The target is a winged helix-turn-helix transcriptional regulator from Hymenobacter terrenus.

Target sequence: MQNNCPGITATLDLIKGKWKPLLMFYLSSGSRRFGELHRLLPNATQHMVATQLRELEHDGLVERRVYAEVPPRVEYSLTPRGESVRGLLEHIYHWSEQQNLPA

Starting nanobody, numbered sequentially: QVQLVESGGGLVQPGRSLRLSCAASGYDLEYYAMAWYRQAPGKQRELVASIVDEDNIAYADSVKGRFTISRDNGKNTVYLQMNSLKPEDTAVYYCNVDGEDYWGQGTQVTVSS

A model of the two together, with the target as the first chain:
Amino acid sequence: MQNNCPGITATLDLIKGKWKPLLMFYLSSGSRRFGELHRLLPNATQHMVATQLRELEHDGLVERRVYAEVPPRVEYSLTPRGESVRGLLEHIYHWSEQQNLPA
Amino acid sequence: QVQLVESGGGLVQPGRSLRLSCAASGYDLEYYAMAWYRQAPGKQRELVASIVDEDNIAYADSVKGRFTISRDNGKNTVYLQMNSLKPEDTAVYYCNVDGEDYWGQGTQVTVSS
């Protein structure tokens, strides 16, 4: 293999992280607040959830939006790029179920 | 268990200052929008100040220029610095975490000559 599969390596790097696949799956149904996402991931610390959301935002997969309301609201949602990567994750999930990999 | 504890209230004369604190356990306040509310007897609870991050801070018109909301993530605490206090600021002050329906006992602020 040539030393030029940077696209595959970069793609895998986008989804590396114990909680990133689940965060993207939970955001597929619409925007969510931080506390809501953390409650959906009770085995994750708030720091881990925040760190991985920040990485997803930096990589352009998640958008953090501040709504100027009373009271103010902060929500996370998938970008169009994030939706396409979530689709890749669905294929990986389906494949893993067929392999009987441990949960 | 989630817990928000407000403190720093008291009886002060008009024109004086107070600093309120909101300490949290069970929430890592850095990751949430935080707000201070107040409720005077017979009135509805009203927003006083909110902080999402350093670039997203809002104040009620009645307190703008006199009150400052801030946070210390190292102490997991949100503050409300109240300067130039007026009798109209008399209320019980509560902190609140955005997206959560939890209210502590609050801290009483009384401004009276």

All structures and effects described here come from computation, not from experiment.

The first mutant, D28H/N56R/D98T, is less likely to bind than the starting design, by the model. In that parent, D28 hydrogen bonds through its backbone to the target's Q46, N56 rests against target V66, and D98 forms a salt bridge with target R33. The mutant cannot be placed reliably, but losing two acids and adding an arginine may suit this arginine-rich surface poorly.

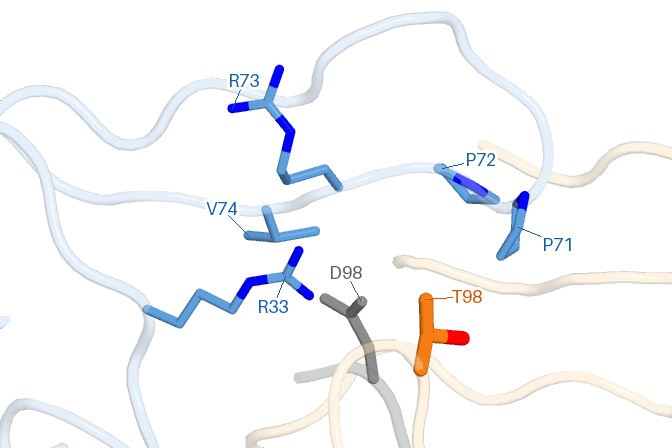
D98T near target R33 and P71 to V74, with the old side chain in gray, the new one in orange and the target's residues in blue. Dashes in these pictures mark polar contacts in a single prediction; some don't hold up in repeat predictions, and the text doesn't count them.

G26D/G99P is predicted to destabilize the complex. Proline brings CDR3 into closer contact with the target's R33, but position 26 in CDR1 loses its backbone hydrogen bond to target Q46. That loss may outweigh the new packing, though either swap could be responsible.

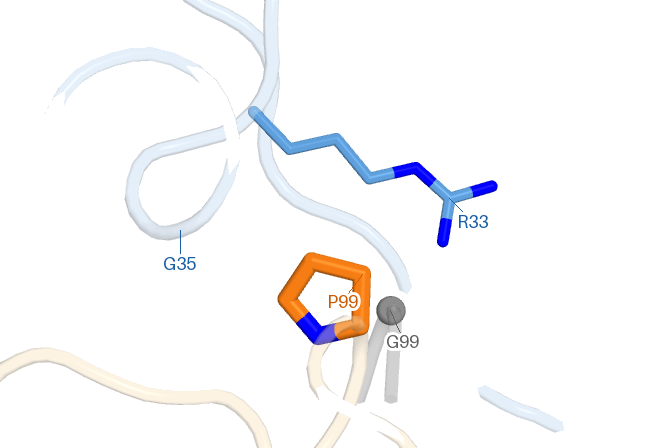
G99P beside the target's R33 and G35.

With Y31S/S50T/G99Y, the model finds binding far less likely. The parent's Y31 lies against target F34, Q46, H47 and A50 and hydrogen bonds to H47. Serine is too small to cover that patch, a plausible cause, but the mutant's pose is uncertain and the swaps near target P72 and R33 may contribute.

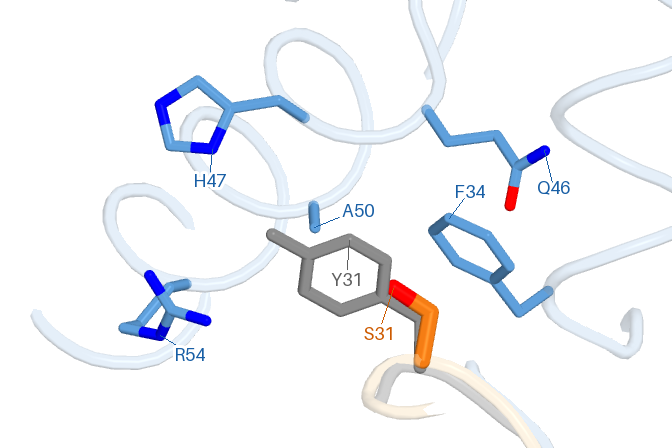
Y31S laid onto the parent's pose, with target F34, Q46, H47 and A50.

V52D, in CDR2, lowers the modelled likelihood of binding. The valine sits against the target's nonpolar V66, P72 and V74. Aspartate instead forms a salt bridge with target R64, the nanobody shifts, and its N56 leaves V66. Here the new charge pairing apparently fails to repay the lost packing.

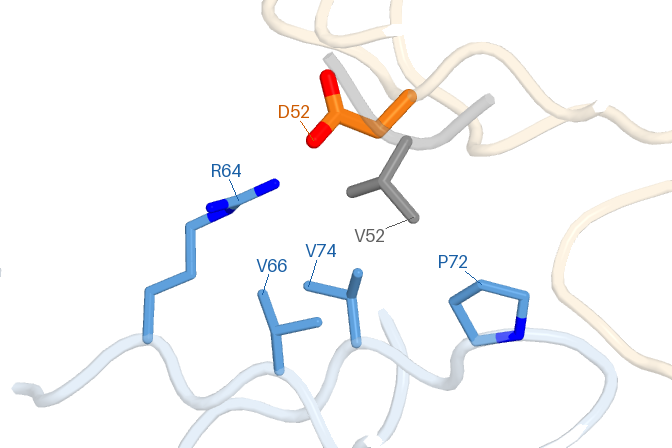
V52D among target R64, V66, P72 and V74.

Y27M leaves predicted stability about the same. Tyrosine and methionine both only graze the target's Q46, which suggests that this CDR1 side chain contributes little. The starting design remains the parent.

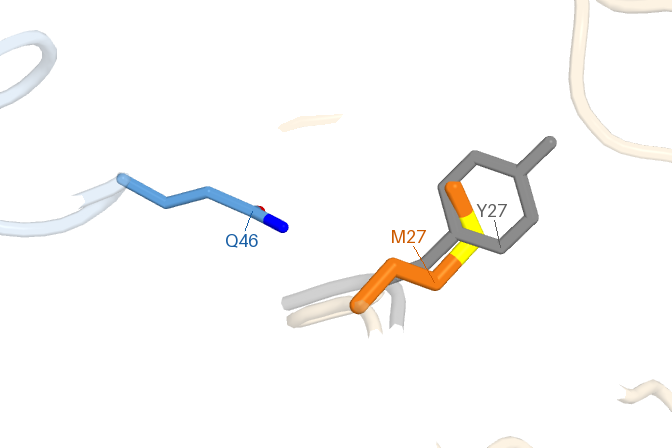
Y27M next to the target's Q46.

E54D is predicted to stabilize the complex and becomes the new parent. Neither acid makes a lasting target contact from this CDR2 position, so direct contacts do not explain the gain. Elsewhere, framework L47 now meets target P72, while D98 leans on target R73 and hydrogen bonds to the backbone of V74. The shorter side chain may help indirectly.

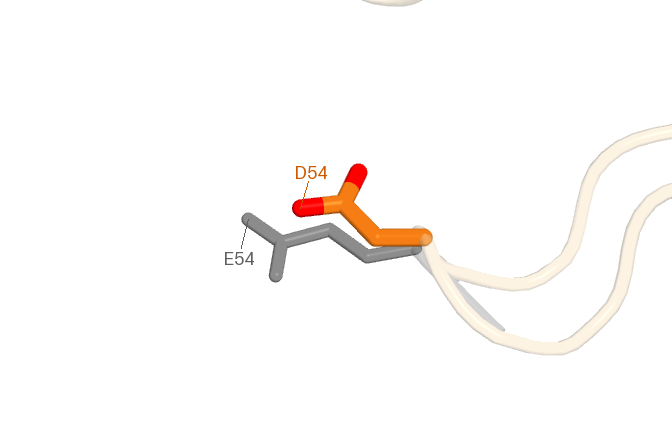
E54D, with no target residue close enough to draw.

Built on this parent, G26T/A35K/N56D is much less likely to bind, by the model. G26 had supplied the backbone hydrogen bond to target Q46, while A35 and N56 touched target P72 and V66. No dependable pose emerges, but a long, charged lysine seems a poor replacement for an alanine tucked against proline.

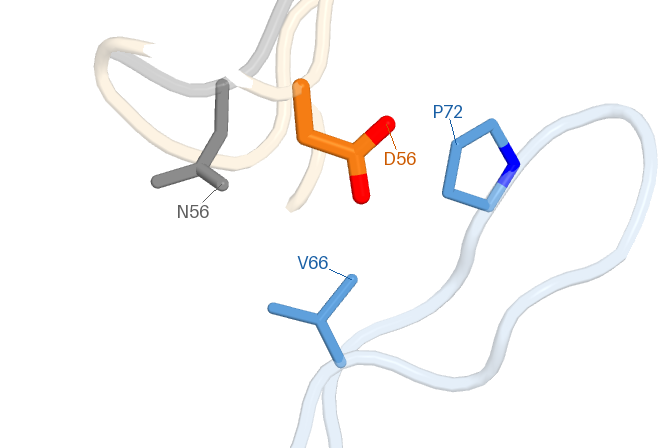
N56D with the target's V66 and P72.

A large destabilization is predicted for S50L/A58V. In the parent's CDR2, S50 touches target P72 and hydrogen bonds to the backbone of target A68, which A58 just brushes. Leucine cannot make that bond, and both swaps add bulk. Crowding is possible, although the mutant's structure is too uncertain to show it.

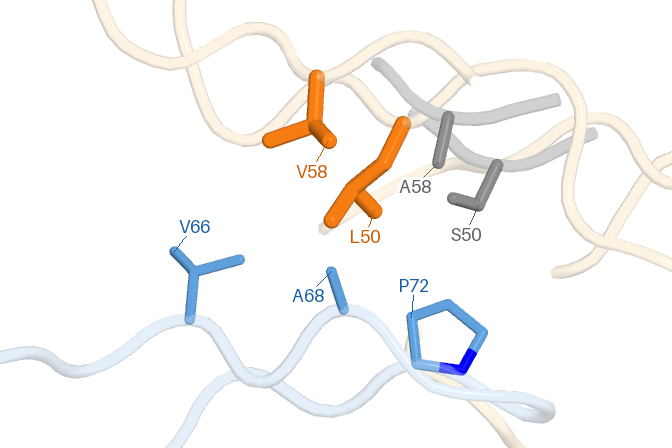
S50L/A58V near target V66, A68 and P72.

Y31W/Y32M makes binding far less likely in the model. Tryptophan leaves the tyrosine's patch around target H47 for R54 and R64, while methionine keeps contact with target F34 but loses Y32's hydrogen bond to Q46. The nanobody shifts, and its G26 lets go of Q46 too. The tyrosines seem to offer a combination of shape and hydrogen bonding that this pair lacks.

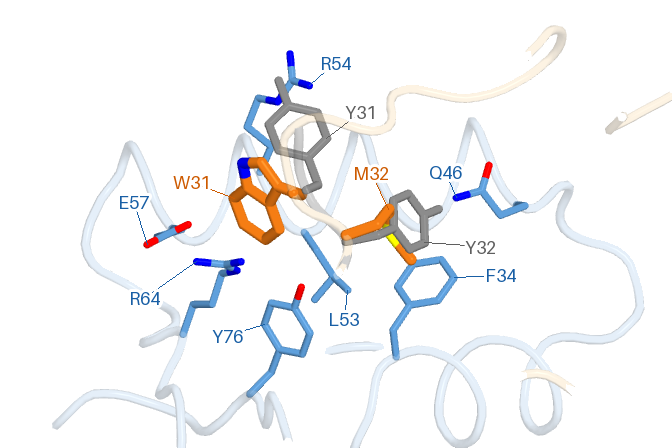
Y31W/Y32M with the parent laid onto the new pose, near target F34, Q46, R54 and R64.

D28E/G99A is more likely to bind, by the model, and both swaps are carried forward. E28 keeps the aspartate's contacts with target Q46. A99 retains a backbone hydrogen bond with target P72 and adds packing against P71 and R73. The binder's E100 also gains a salt bridge to target R33, while Y32 loses touch with target G35. The added methyl at 99 is an appealing explanation, but neither swap is tested alone.

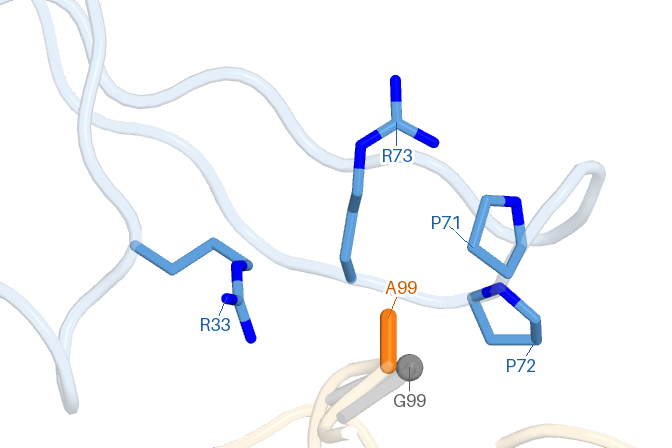
G99A beside target R33, P71, P72 and R73.

The predicted complex is about as stable with A33V as without it. This CDR1 position trades contact with target R73 for P72 and V74, while the binder's A35 and L47 come off P72. Packing seems to be redistributed more than improved, and the swap is not kept.

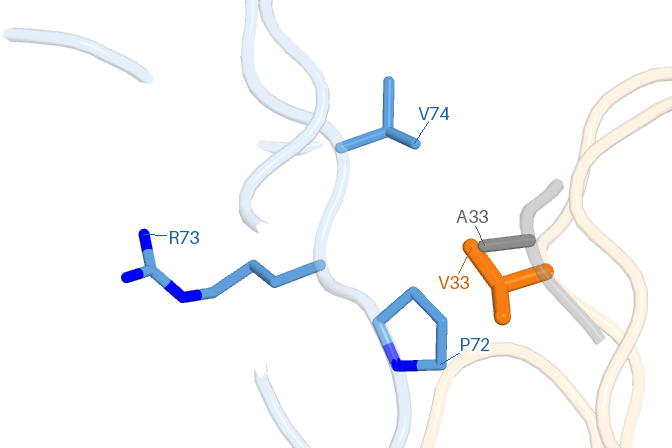
A33V with target P72, R73 and V74.

V52D, tried on the current parent, makes little difference to the modelled chance of binding. Aspartate keeps contact with target V66 but loses V74. Nearby, the binder's D53 and D54 gain salt bridges to target R54, and D54 to R64 as well, perhaps offsetting the lost packing. The parent stays, but the contrast with the earlier attempt shows that a swap's effect depends on its background.

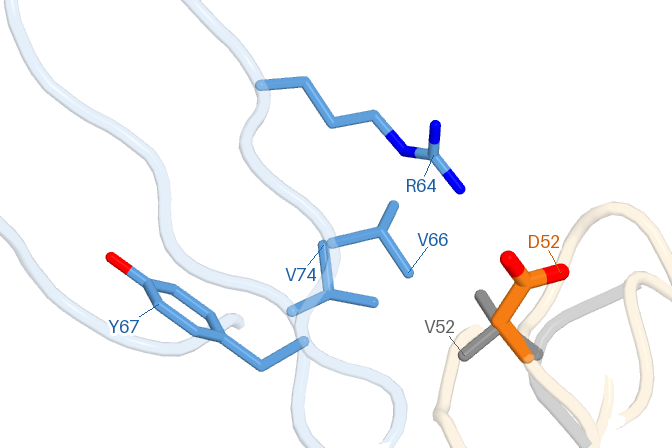
V52D near target R64, V66, Y67 and V74.

Y32F/D98E/E100H is predicted to destabilize the complex severely. Each swap removes a polar interaction. F32 lacks the hydroxyl to bond with target Q46, E98 loses the hydrogen bond to the backbone of target V74, and H100 gives up the salt bridges to target R33 and R39. Packing at 32 and 98 survives, so the polar losses are the likely cause, in unknown shares.

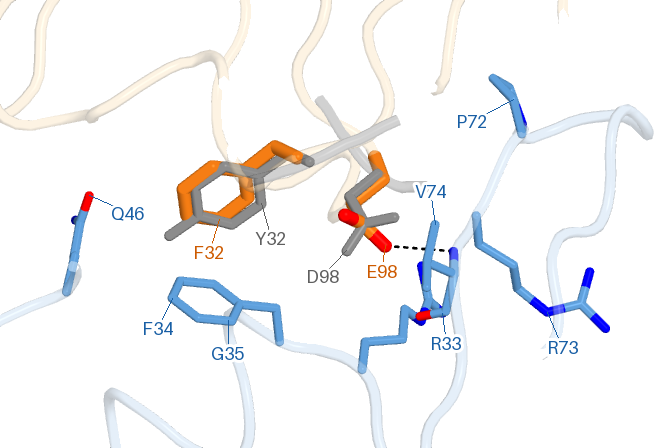
D98E and Y32F with target R33, F34, Q46, R73 and V74.

By the model, Y31G/E100S is far less likely to bind. Glycine removes the ring that covered the target's F34 and H47 patch, and serine removes the charge that paired with target R33 and R39. With two apparent anchors gone together, the nanobody has no reliable placement.

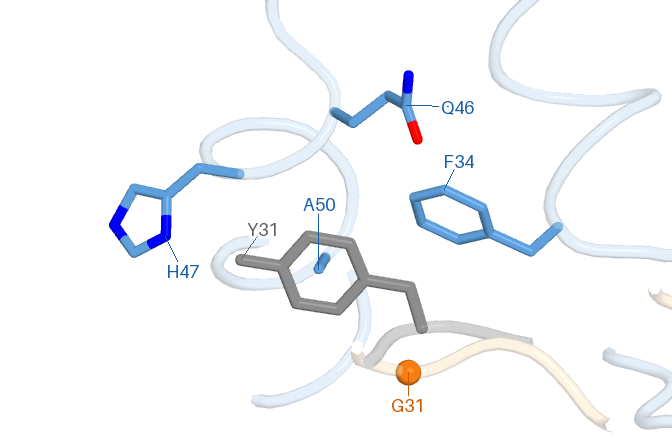
Y31G laid onto the parent's pose, with target F34, Q46, H47 and A50.

G26P/A33V/V52D stabilizes the predicted complex and takes over as parent. P26 preserves the backbone hydrogen bond to target Q46, and V33 spans target P72, R73 and V74. D52 leaves target V66 and V74 to pair with R64, which D54 also engages, and the binder's D98 gains a salt bridge to target R33.

A33V and V52D were each neutral on the same parent. Valine at 33 may cover nonpolar surface that position 52 gives up, making the new charge affordable. G26P is never tested alone, however, and could contribute too.

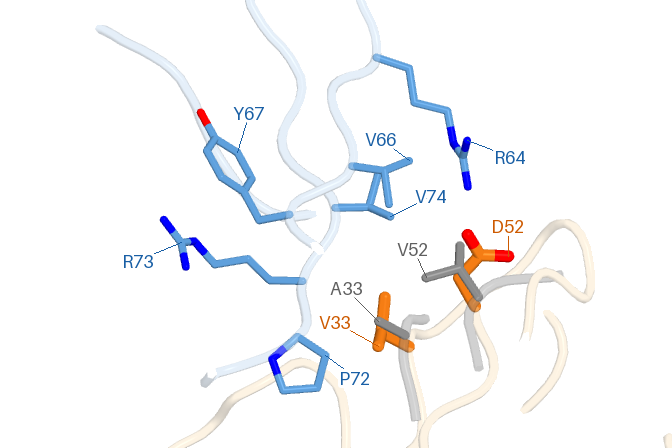
A33V and V52D among target R64, V66, P72, R73 and V74.

D55R sharply reduces the modelled likelihood of binding. Neither residue holds a steady contact with the target, yet V33 loses target R73 and D98 loses its salt bridge to target R33. Direct contacts at 55 offer no explanation, but reversing a charge may weaken the acidic CDR2's attraction to a basic surface.

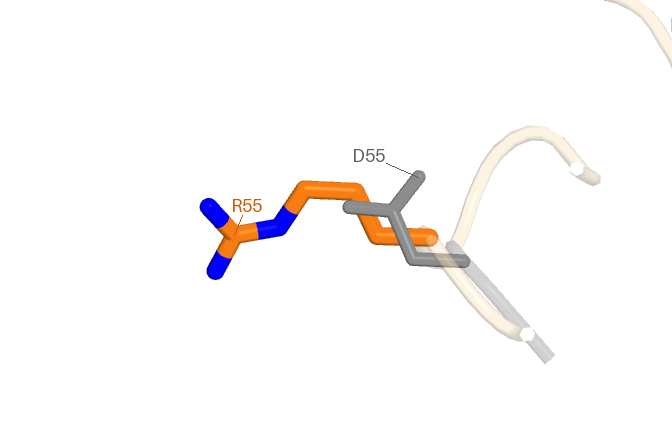
D55R, with no target residue near enough to be shown.

For S50A/D53N, the prediction is a less stable complex. Alanine still touches target P72, while asparagine replaces D53's salt bridge to target R64 with hydrogen bonds to R64 and Y76. The lost charge is the more visible suspect, though S50A may share the cost.

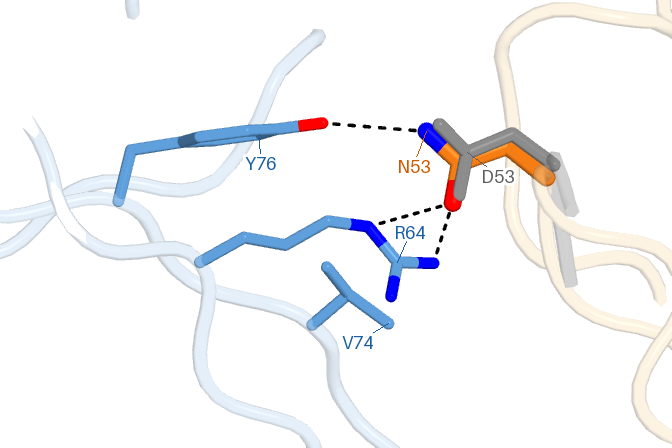
D53N beside target R64, V74 and Y76.

Y32R is much less likely to bind, according to the model. The tyrosine lies against target F34 and Q46 and hydrogen bonds to the latter. The mutant's pose is unresolved, but arginine probably fits poorly because it removes the ring and brings positive charge to an already basic site.

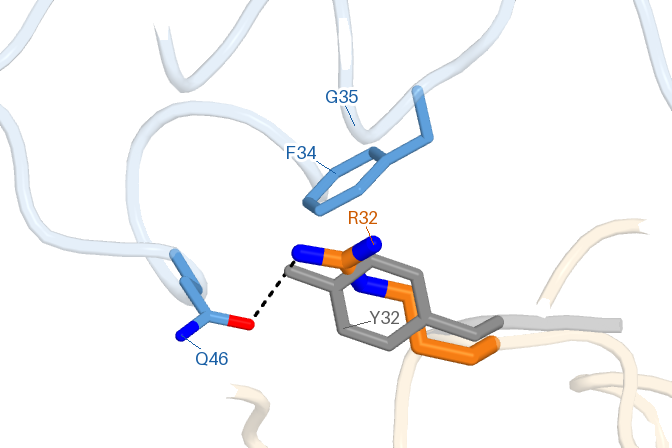
Y32R with the target's F34, G35 and Q46.

The best design overall carries G26P/D28E/A33V/V52D/E54D/G99A. By the model, it is far more likely to bind than the starting nanobody, and its interface is predicted with confidence.

Final sequence: QVQLVESGGGLVQPGRSLRLSCAASPYELEYYVMAWYRQAPGKQRELVASIDDDDNIAYADSVKGRFTISRDNGKNTVYLQMNSLKPEDTAVYYCNVDAEDYWGQGTQVTVSS

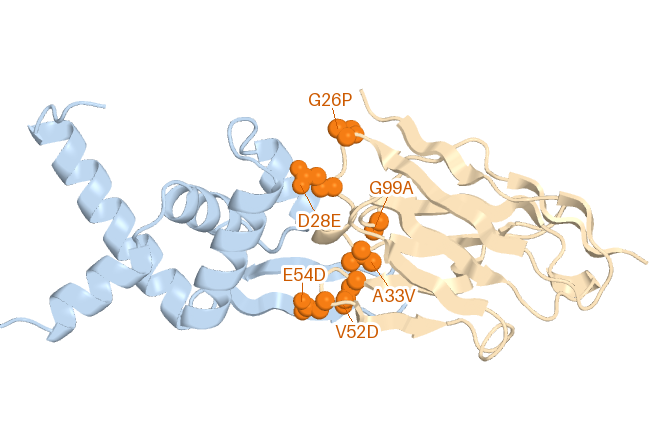
The final complex, with the target in pale blue, the binder in pale orange and side chains that differ from the start as orange spheres.

Against this target, the predictions favor tyrosines at binder positions 31 and 32, covering the helical patch around target F34, Q46 and H47 with both rings and hydrogen bonds. Positions 26 and 28 do best when they preserve their backbone bonds to Q46, as proline and glutamate do. Along the target's V70 to V74 stretch, the preferred packing comes from the binder's V33, L47, S50 and A99, all small or aliphatic side chains.

The predictions also favor acids facing the target's arginines: aspartates at binder positions 52 to 54 for R64, D98 for R33, and E100 for R33 and R39. D55 is worth keeping even without a steady contact, while D52 appears in an improvement only alongside P26 and V33. They argue against replacing either tyrosine, neutralizing those acids, adding lysine or arginine to these loops, or putting more bulk at positions 35, 50 and 58, though much of that evidence comes from combined swaps.